A nanobody against a DUF493 domain-containing protein

A methionine near the very end of the target chain lay against three of the starting nanobody's side chains, and it is a good place to get our bearings. The target was a DUF493 domain-containing protein from Bacteroidota. Every structure and outcome here came from computation, and none was measured.

The target sequence was: MEPSQFRDLLNENNAWPSVYMFKFICPSDASTIAEVKGLFQGEISDLVMRDSSNGNYVSITIKTRVHDAGEVITYYEKASHIKGLMAL

The starting nanobody was: QVQLQESGGGSVQAGGSLTLSCAASGYTSSIYLMGWFRQAPGKENEGVAAINLRGGLATYADSVKGRFTISRDNAKDTVYLRMNSLKPEDTAIYYCASSTLPVFEREAFDYWGQGTQVTVSS

Co-folded model of the target and the binder:
Amino acid sequence: MEPSQFRDLLNENNAWPSVYMFKFICPSDASTIAEVKGLFQGEISDLVMRDSSNGNYVSITIKTRVHDAGEVITYYEKASHIKGLMAL
Amino acid sequence: QVQLQESGGGSVQAGGSLTLSCAASGYTSSIYLMGWFRQAPGKENEGVAAINLRGGLATYADSVKGRFTISRDNAKDTVYLRMNSLKPEDTAIYYCASSTLPVFEREAFDYWGQGTQVTVSS
Repeated sequence: MEPSQFRDLLNENNAWPSVYMFKFICPSDASTIAEVKGLFQGEISDLVMRDSSNGNYVSITIKTRVHDAGEVITYYEKASHIKGLMAL
Repeated sequence: QVQLQESGGGSVQAGGSLTLSCAASGYTSSIYLMGWFRQAPGKENEGVAAINLRGGLATYADSVKGRFTISRDNAKDTVYLRMNSLKPEDTAIYYCASSTLPVFEREAFDYWGQGTQVTVSS
């Protein structure tokens, strides 16, 4: 896949700057959750967490202001250093 | 630069099983997700399953949940898709793909295999 396709998708679906919603799924593990929150370093405008029905996973929804698609991609690049994460 | 090679496709009767394999080579240490997408005639390419190579978390499309299992063998840089209880609707070309990002979205996958045909007869 060409590197620009995800950037193009983001630009087609968003007007910048905007508040962008990240949705992560990870094991319900305190250190992983802390790493996810730490990606944003106090720039979070909203945070919602929901456990799975059996408690093995957590959904973390984070809203933050972003200025362009590149900033969104940068957040995902930083997230790739966190073990066991999936973004939806 | 990553290369992906699928295998294990074929024809099977409804209710049957197949296991697909995808072997990754090249810069495999850069891979965060591996997954399977499928393309049926006249339909859009859709995500089927993905697995995080750095923690084993797997996710599935609703249409295959409970029937398909994605798994990994990191020592071989290989992922598997075990497909049970196959239906004619599962007939498609199945593509293996990899991403350096944790995002299960087709446009975020950088490298793609050539595809393997799965045909499920009624």

Numbering runs sequentially along each chain rather than by an antibody scheme. Our methionine, target Met86, was met by binder Leu33, Leu57 and Thr59. Nearby, the binder's CDR1 and CDR2 loops hydrogen-bonded to the target's backbone. CDR3 paired with the backbone of target Ala87 and covered a helical surface including target Phe6, Tyr76 and Ser80. Every change was made in the binder, on the best design so far.

The first variant changed glycine 55 to asparagine, threonine 100 to methionine, proline 102 to glutamate and glutamate 105 to arginine. Computed binding went down sharply, and no reliable pose emerged. The proline had rested against target Tyr76, Ala79 and Ser80, where a negative charge may have been hard to bury, though the other changes could also have contributed.

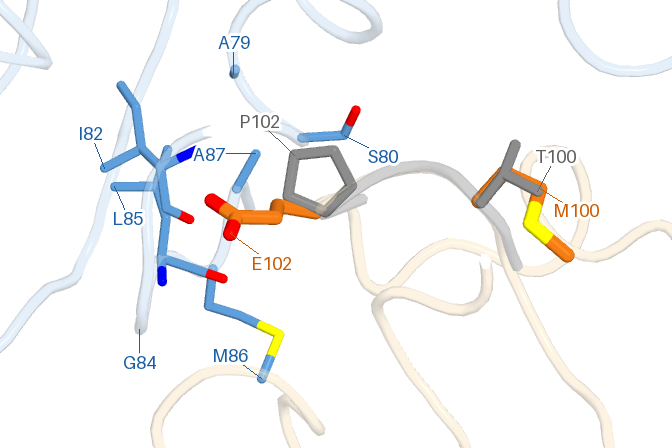
Proline 102 to glutamate and threonine 100 to methionine are overlaid on the earlier pose, with old side chains gray, new ones orange and target residues, including Ser80 and Ala87, blue. These views use one predicted model apiece and draw its polar contacts as dashes; the description keeps to bonds found in a majority of the models.

Changing tyrosine 32 to tryptophan and arginine 54 to lysine was predicted to impair binding severely. The tyrosine had hydrogen-bonded to the backbone of target Ile82 and Leu85, whereas tryptophan simply lay against target Ser80 and His81. Lysine lost the arginine's bonds to target Ser80 and Gly84. Even conservative changes, it seemed, could spoil the geometry needed to reach a backbone.

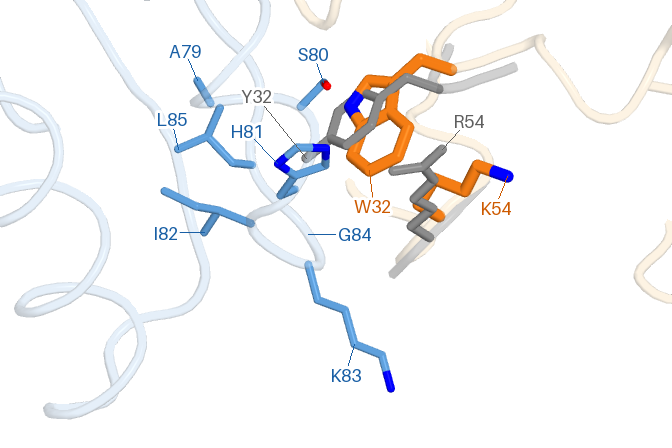
Tyrosine 32 to tryptophan and arginine 54 to lysine are shown beside target Ala79 through Leu85.

With glutamate 105 to tyrosine and aspartate 110 to threonine, the design ranked about the same, and neither change was kept. The glutamate had only grazed target Leu9, while tyrosine reached target Phe6 and Leu88 and bonded to the latter's backbone. Position 110 stayed at the fringe. The added contacts brought no evident gain.

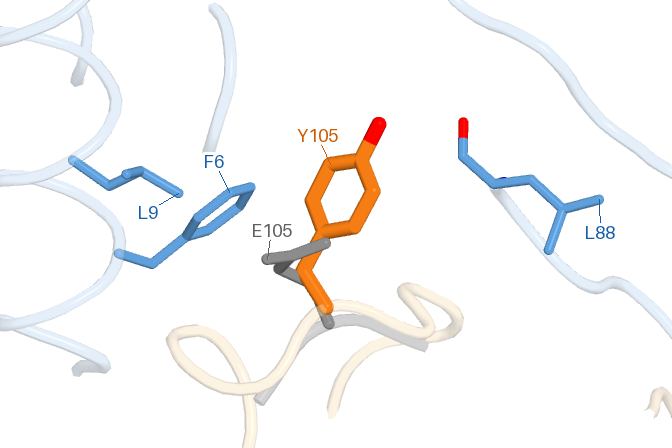
Glutamate 105 to tyrosine is shown with target Phe6, Leu9 and Leu88.

Next came asparagine 52 to tyrosine and leucine 101 to arginine. The modelled interaction got much weaker, with no dependable placement of the binder. The asparagine had bonded to the backbone of target Leu85, and the leucine had covered target Tyr76 and Glu77. A bulky ring may not have fitted the asparagine's place, but neither change was tested alone.

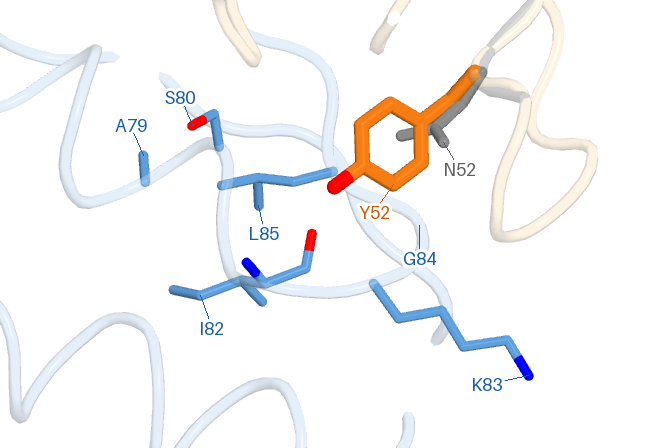
Asparagine 52 to tyrosine is overlaid on the earlier pose near target Gly84 and Leu85.

Tyrosine 32 to lysine, together with proline 102 to valine, ranked far worse. Lysine made neither of the tyrosine's hydrogen bonds. Valine kept the backbone bond to target Ala87 but left target Tyr76 and Ala79. Binder Arg54 also lost its bond to target Ser80, and binder Val103 its contact with target Phe6, suggesting that this particular design had loosened across the site.

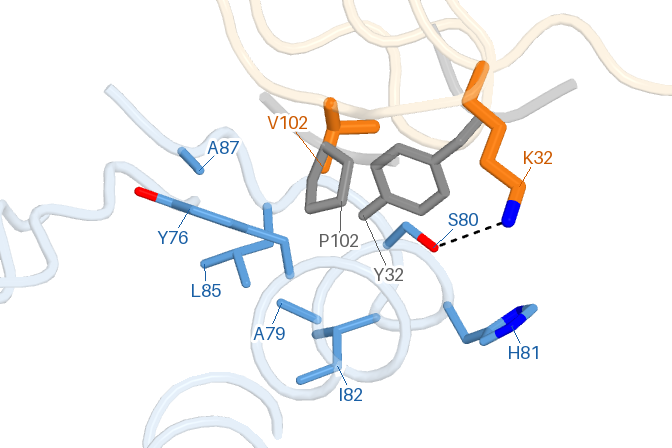
Proline 102 to valine and tyrosine 32 to lysine appear with target Tyr76, Ser80, Leu85 and Ala87.

Another variant combined tyrosine 32 to tryptophan, leucine 57 to isoleucine, aspartate 110 to arginine and tyrosine 111 to glutamate. Computed binding fell steeply. Isoleucine added target Cys26 to the leucine's contacts, arginine reached target Met1, and position 111 stayed clear of the target. But the tyrosine's hydrogen bonds again disappeared, along with that from binder Arg54 to target Ser80, and the gains apparently could not compensate.

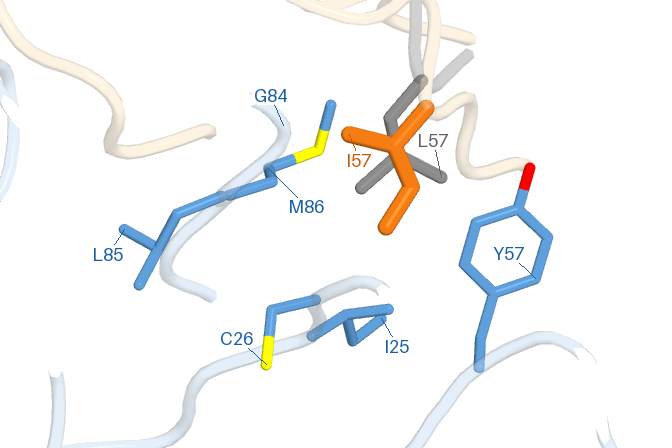
Leucine 57 to isoleucine is shown among target Ile25, Cys26, Tyr57 and Met86.

Tyrosine 32 to leucine, asparagine 52 to leucine, glycine 55 to serine and proline 102 to alanine were together predicted to be very damaging. There was no trustworthy complex to inspect. Neither leucine side chain could replace the old hydrogen bonds to target Leu85, which offered one possible explanation.

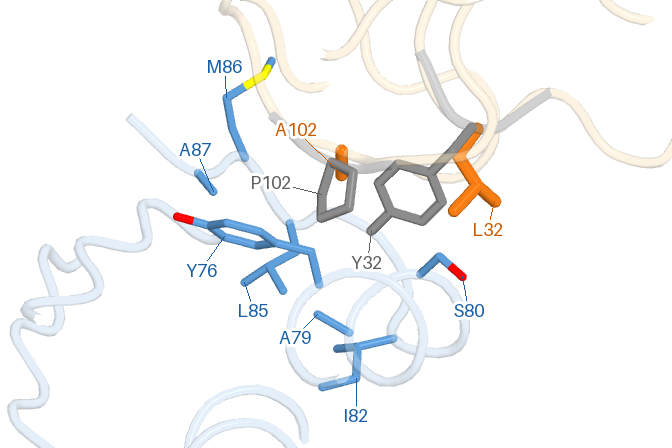
Tyrosine 32 to leucine and proline 102 to alanine are overlaid on the earlier pose near target Tyr76, Ser80 and Leu85.

The next set was tyrosine 32 to histidine, asparagine 52 to valine, valine 103 to leucine and alanine 108 to valine. It ranked far worse, and its pose was uncertain. The first two positions had held the backbone of target Leu85, and the other two had touched target Phe6. Losing the asparagine's amide was a plausible cause, though not an isolated one.

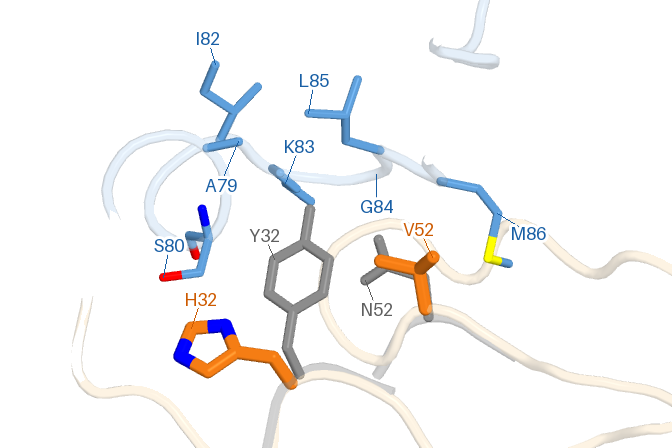
Tyrosine 32 to histidine and asparagine 52 to valine are placed on the earlier pose beside target Ile82 through Met86.

When leucine 57 went to methionine and leucine 101 to phenylalanine, the modelled interaction weakened greatly and no convincing pose remained. One leucine had nestled among target Ile25, Tyr57, Gly84 and Met86, the other against target Tyr76 and Glu77. Both replacements were hydrophobic, so shape probably mattered at one or both positions.

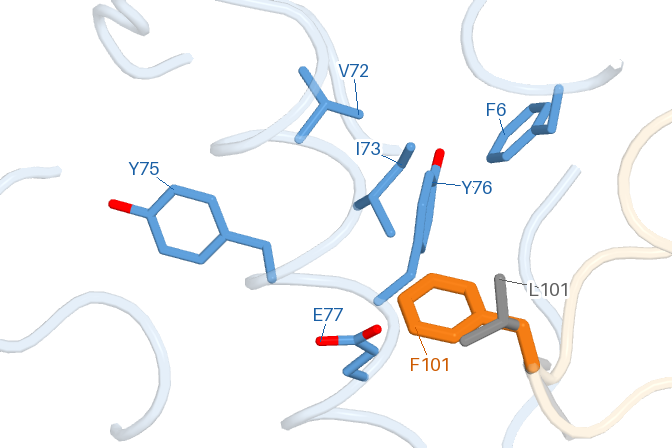
Leucine 101 to phenylalanine is overlaid on the earlier pose near target Ile73, Tyr76 and Glu77.

Tyrosine 32 to glutamate with arginine 54 to glutamine sent computed binding far down, leaving the complex poorly defined. Both original residues had bonded to the target backbone between Ser80 and Leu85. Exposed carbonyl oxygens favor hydrogen-bond donors, so a shift toward negative charge may have suited this stretch badly.

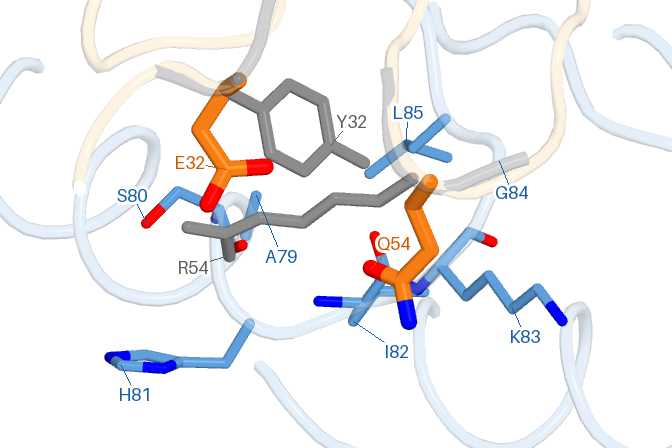
Tyrosine 32 to glutamate and arginine 54 to glutamine are placed on the earlier pose along target Ala79 through Leu85.

Then came leucine 33 to phenylalanine, glycine 55 to arginine, leucine 101 to asparagine and tyrosine 111 to lysine. They were predicted to impair binding greatly, and the binder could not be placed reliably. Larger residues at 33 and 55 might have crowded target Met86 and Gly84, while asparagine offered target Tyr76 less hydrophobic surface. Position 111 had had no lasting contact to lose.

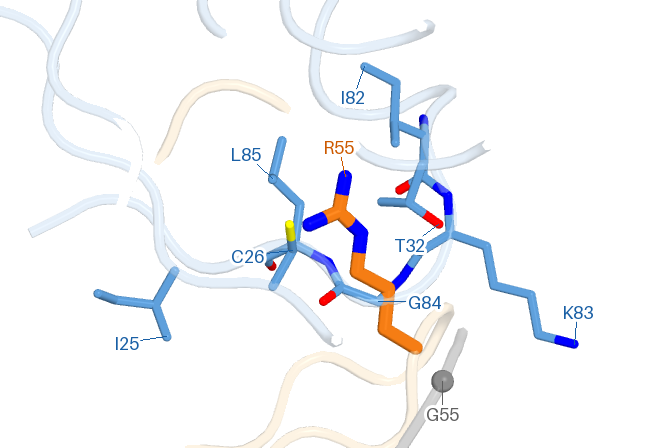
Glycine 55 to arginine is overlaid on the earlier pose near target Ile25, Cys26, Lys83 and Gly84.

Threonine 100 to arginine and valine 103 to leucine were predicted to improve binding, and this variant became the best design so far. The threonine had merely brushed target Ser80, but arginine formed a salt bridge with target Glu77. Leucine kept the valine's contacts with target Phe6 and Tyr76 and extended to target Ala87 and Leu88. Charge pairing, fuller hydrophobic packing or both could have supplied the gain.

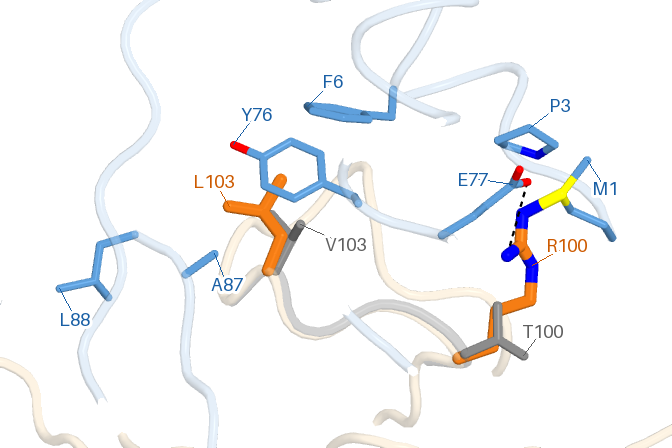
Valine 103 to leucine and threonine 100 to arginine appear with target Phe6, Tyr76, Glu77 and Leu88.

On that background, tyrosine 32 to lysine and isoleucine 51 to asparagine ranked better, and both were carried forward. Lysine touched target Ser80 without the tyrosine's hydrogen bonds, and the new asparagine only skimmed target Met86. Binder Asn52 gained a bond to target Gly84 and binder Pro102 reached target Leu85, while binder Arg54 lost its bond to target Ser80. These contacts did not clearly explain the gain, but the tyrosine was evidently dispensable here.

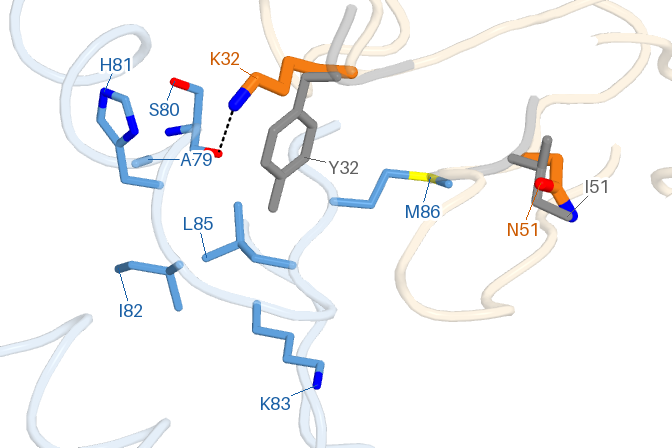
Tyrosine 32 to lysine and isoleucine 51 to asparagine are shown near target Ser80, Leu85 and Met86.

With proline 102 to aspartate and phenylalanine 104 to leucine, computed binding dropped a long way, and no credible pose was found. Both positions had paired with the backbone of target Ala87. As with the earlier glutamate, an acid at 102 may have been costly to bury, although losing the phenylalanine could also have mattered.

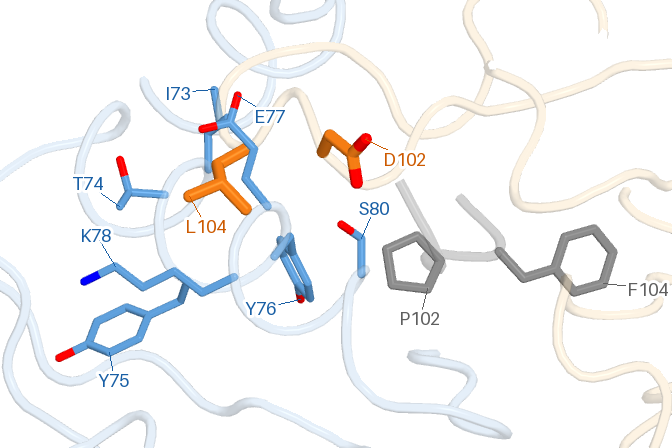
Proline 102 to aspartate and phenylalanine 104 to leucine are overlaid on the earlier pose with target Tyr76, Glu77 and Ser80.

Serine 29 to glycine, asparagine 51 back to isoleucine, proline 102 to valine and glutamate 105 to arginine made the modelled interaction stronger, and all were kept. Valine retained the bond to target Ala87 and added one from its backbone to target Ser80, plausibly through the amide hydrogen that proline lacks. Position 105 left target Phe6 and Leu9 to lie against target Leu88 and bond to its backbone. Positions 29 and 51 made little or no contact, while binder Arg54 gained bonds to target His81 and Gly84. The same valine and arginine had each appeared in variants that ranked far worse, so the accompanying residues seemed to matter.

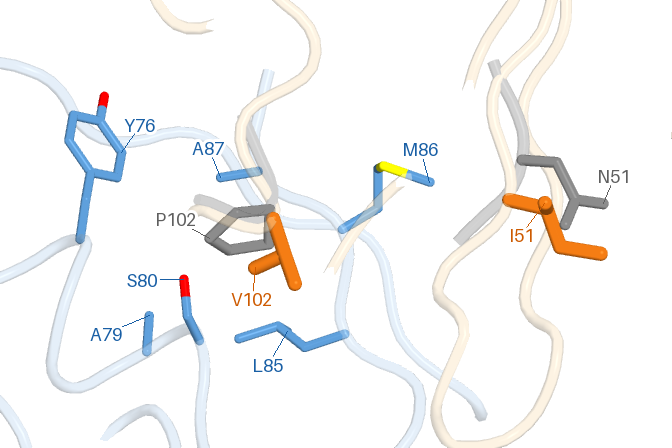
Proline 102 to valine and asparagine 51 to isoleucine appear with target Ser80, Met86 and Ala87.

Arginine 54 to histidine and glycine 55 to phenylalanine ranked worse than the best design so far. Histidine gave up the arginine's contacts with target His81, Lys83 and Gly84. Phenylalanine found target Pro27 and Gly84, but binder Leu57 came away from target Gly84 through Met86. The new ring apparently did not repay those losses.

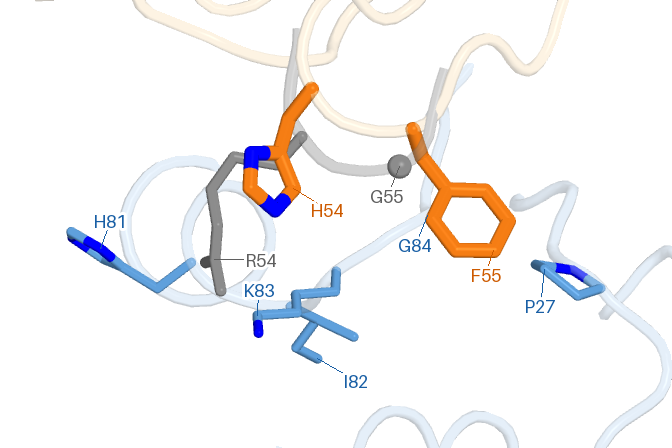
Arginine 54 to histidine and glycine 55 to phenylalanine are shown with target Pro27 and His81 through Gly84.

Changing arginine 54 to glycine and leucine 103 to aspartate was predicted to be highly damaging, and it left no reliable pose. Glycine removed the side chain that had reached target His81 and Lys83. Aspartate put a charge where leucine had sat among target Phe6, Tyr76 and Leu88, probably a poor match for that greasy patch.

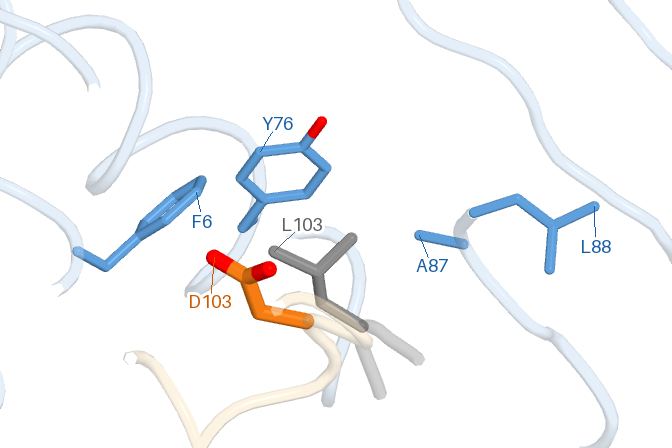
Leucine 103 to aspartate is overlaid on the earlier pose among target Phe6, Tyr76, Ala87 and Leu88.

The best design overall carried serine 29 to glycine, tyrosine 32 to lysine, threonine 100 to arginine, proline 102 to valine, valine 103 to leucine and glutamate 105 to arginine. It ranked far better than the start, with a confidently predicted interface.

Its sequence was: QVQLQESGGGSVQAGGSLTLSCAASGYTGSIKLMGWFRQAPGKENEGVAAINLRGGLATYADSVKGRFTISRDNAKDTVYLRMNSLKPEDTAIYYCASSRLVLFRREAFDYWGQGTQVTVSS

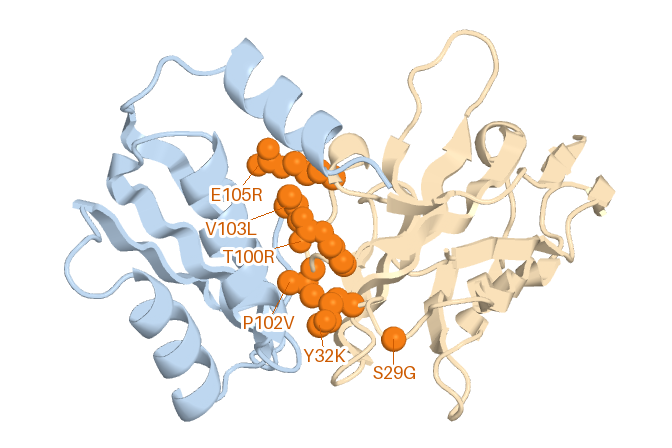
The whole final complex is shown with the target pale blue, the binder pale orange and the side chains that differ from the start as orange spheres.

So what did this target want from a binder? The predictions favored a hold on the backbone of its C-terminal stretch, with binder Asn52 bonding to target Leu85, binder Arg54 to target His81 and Gly84, and the backbones of binder Val102 and Phe104 to target Ala87. They favored leucines at binder positions 33 and 57 around target Met86, at 101 against target Tyr76, and at 103 in the patch by target Phe6. They also favored designs with arginine at 100, facing target Glu77, and at 105, beside target Leu88. Position 32 depended on context, with lysine accepted once CDR3 had changed.

The predictions argued against acids at binder positions 102 and 103, tryptophan at 32, bulk at 55, and replacing binder Asn52, Arg54 or Leu101. Because the changes always came in groups, each of these preferences remained an inference from computed results.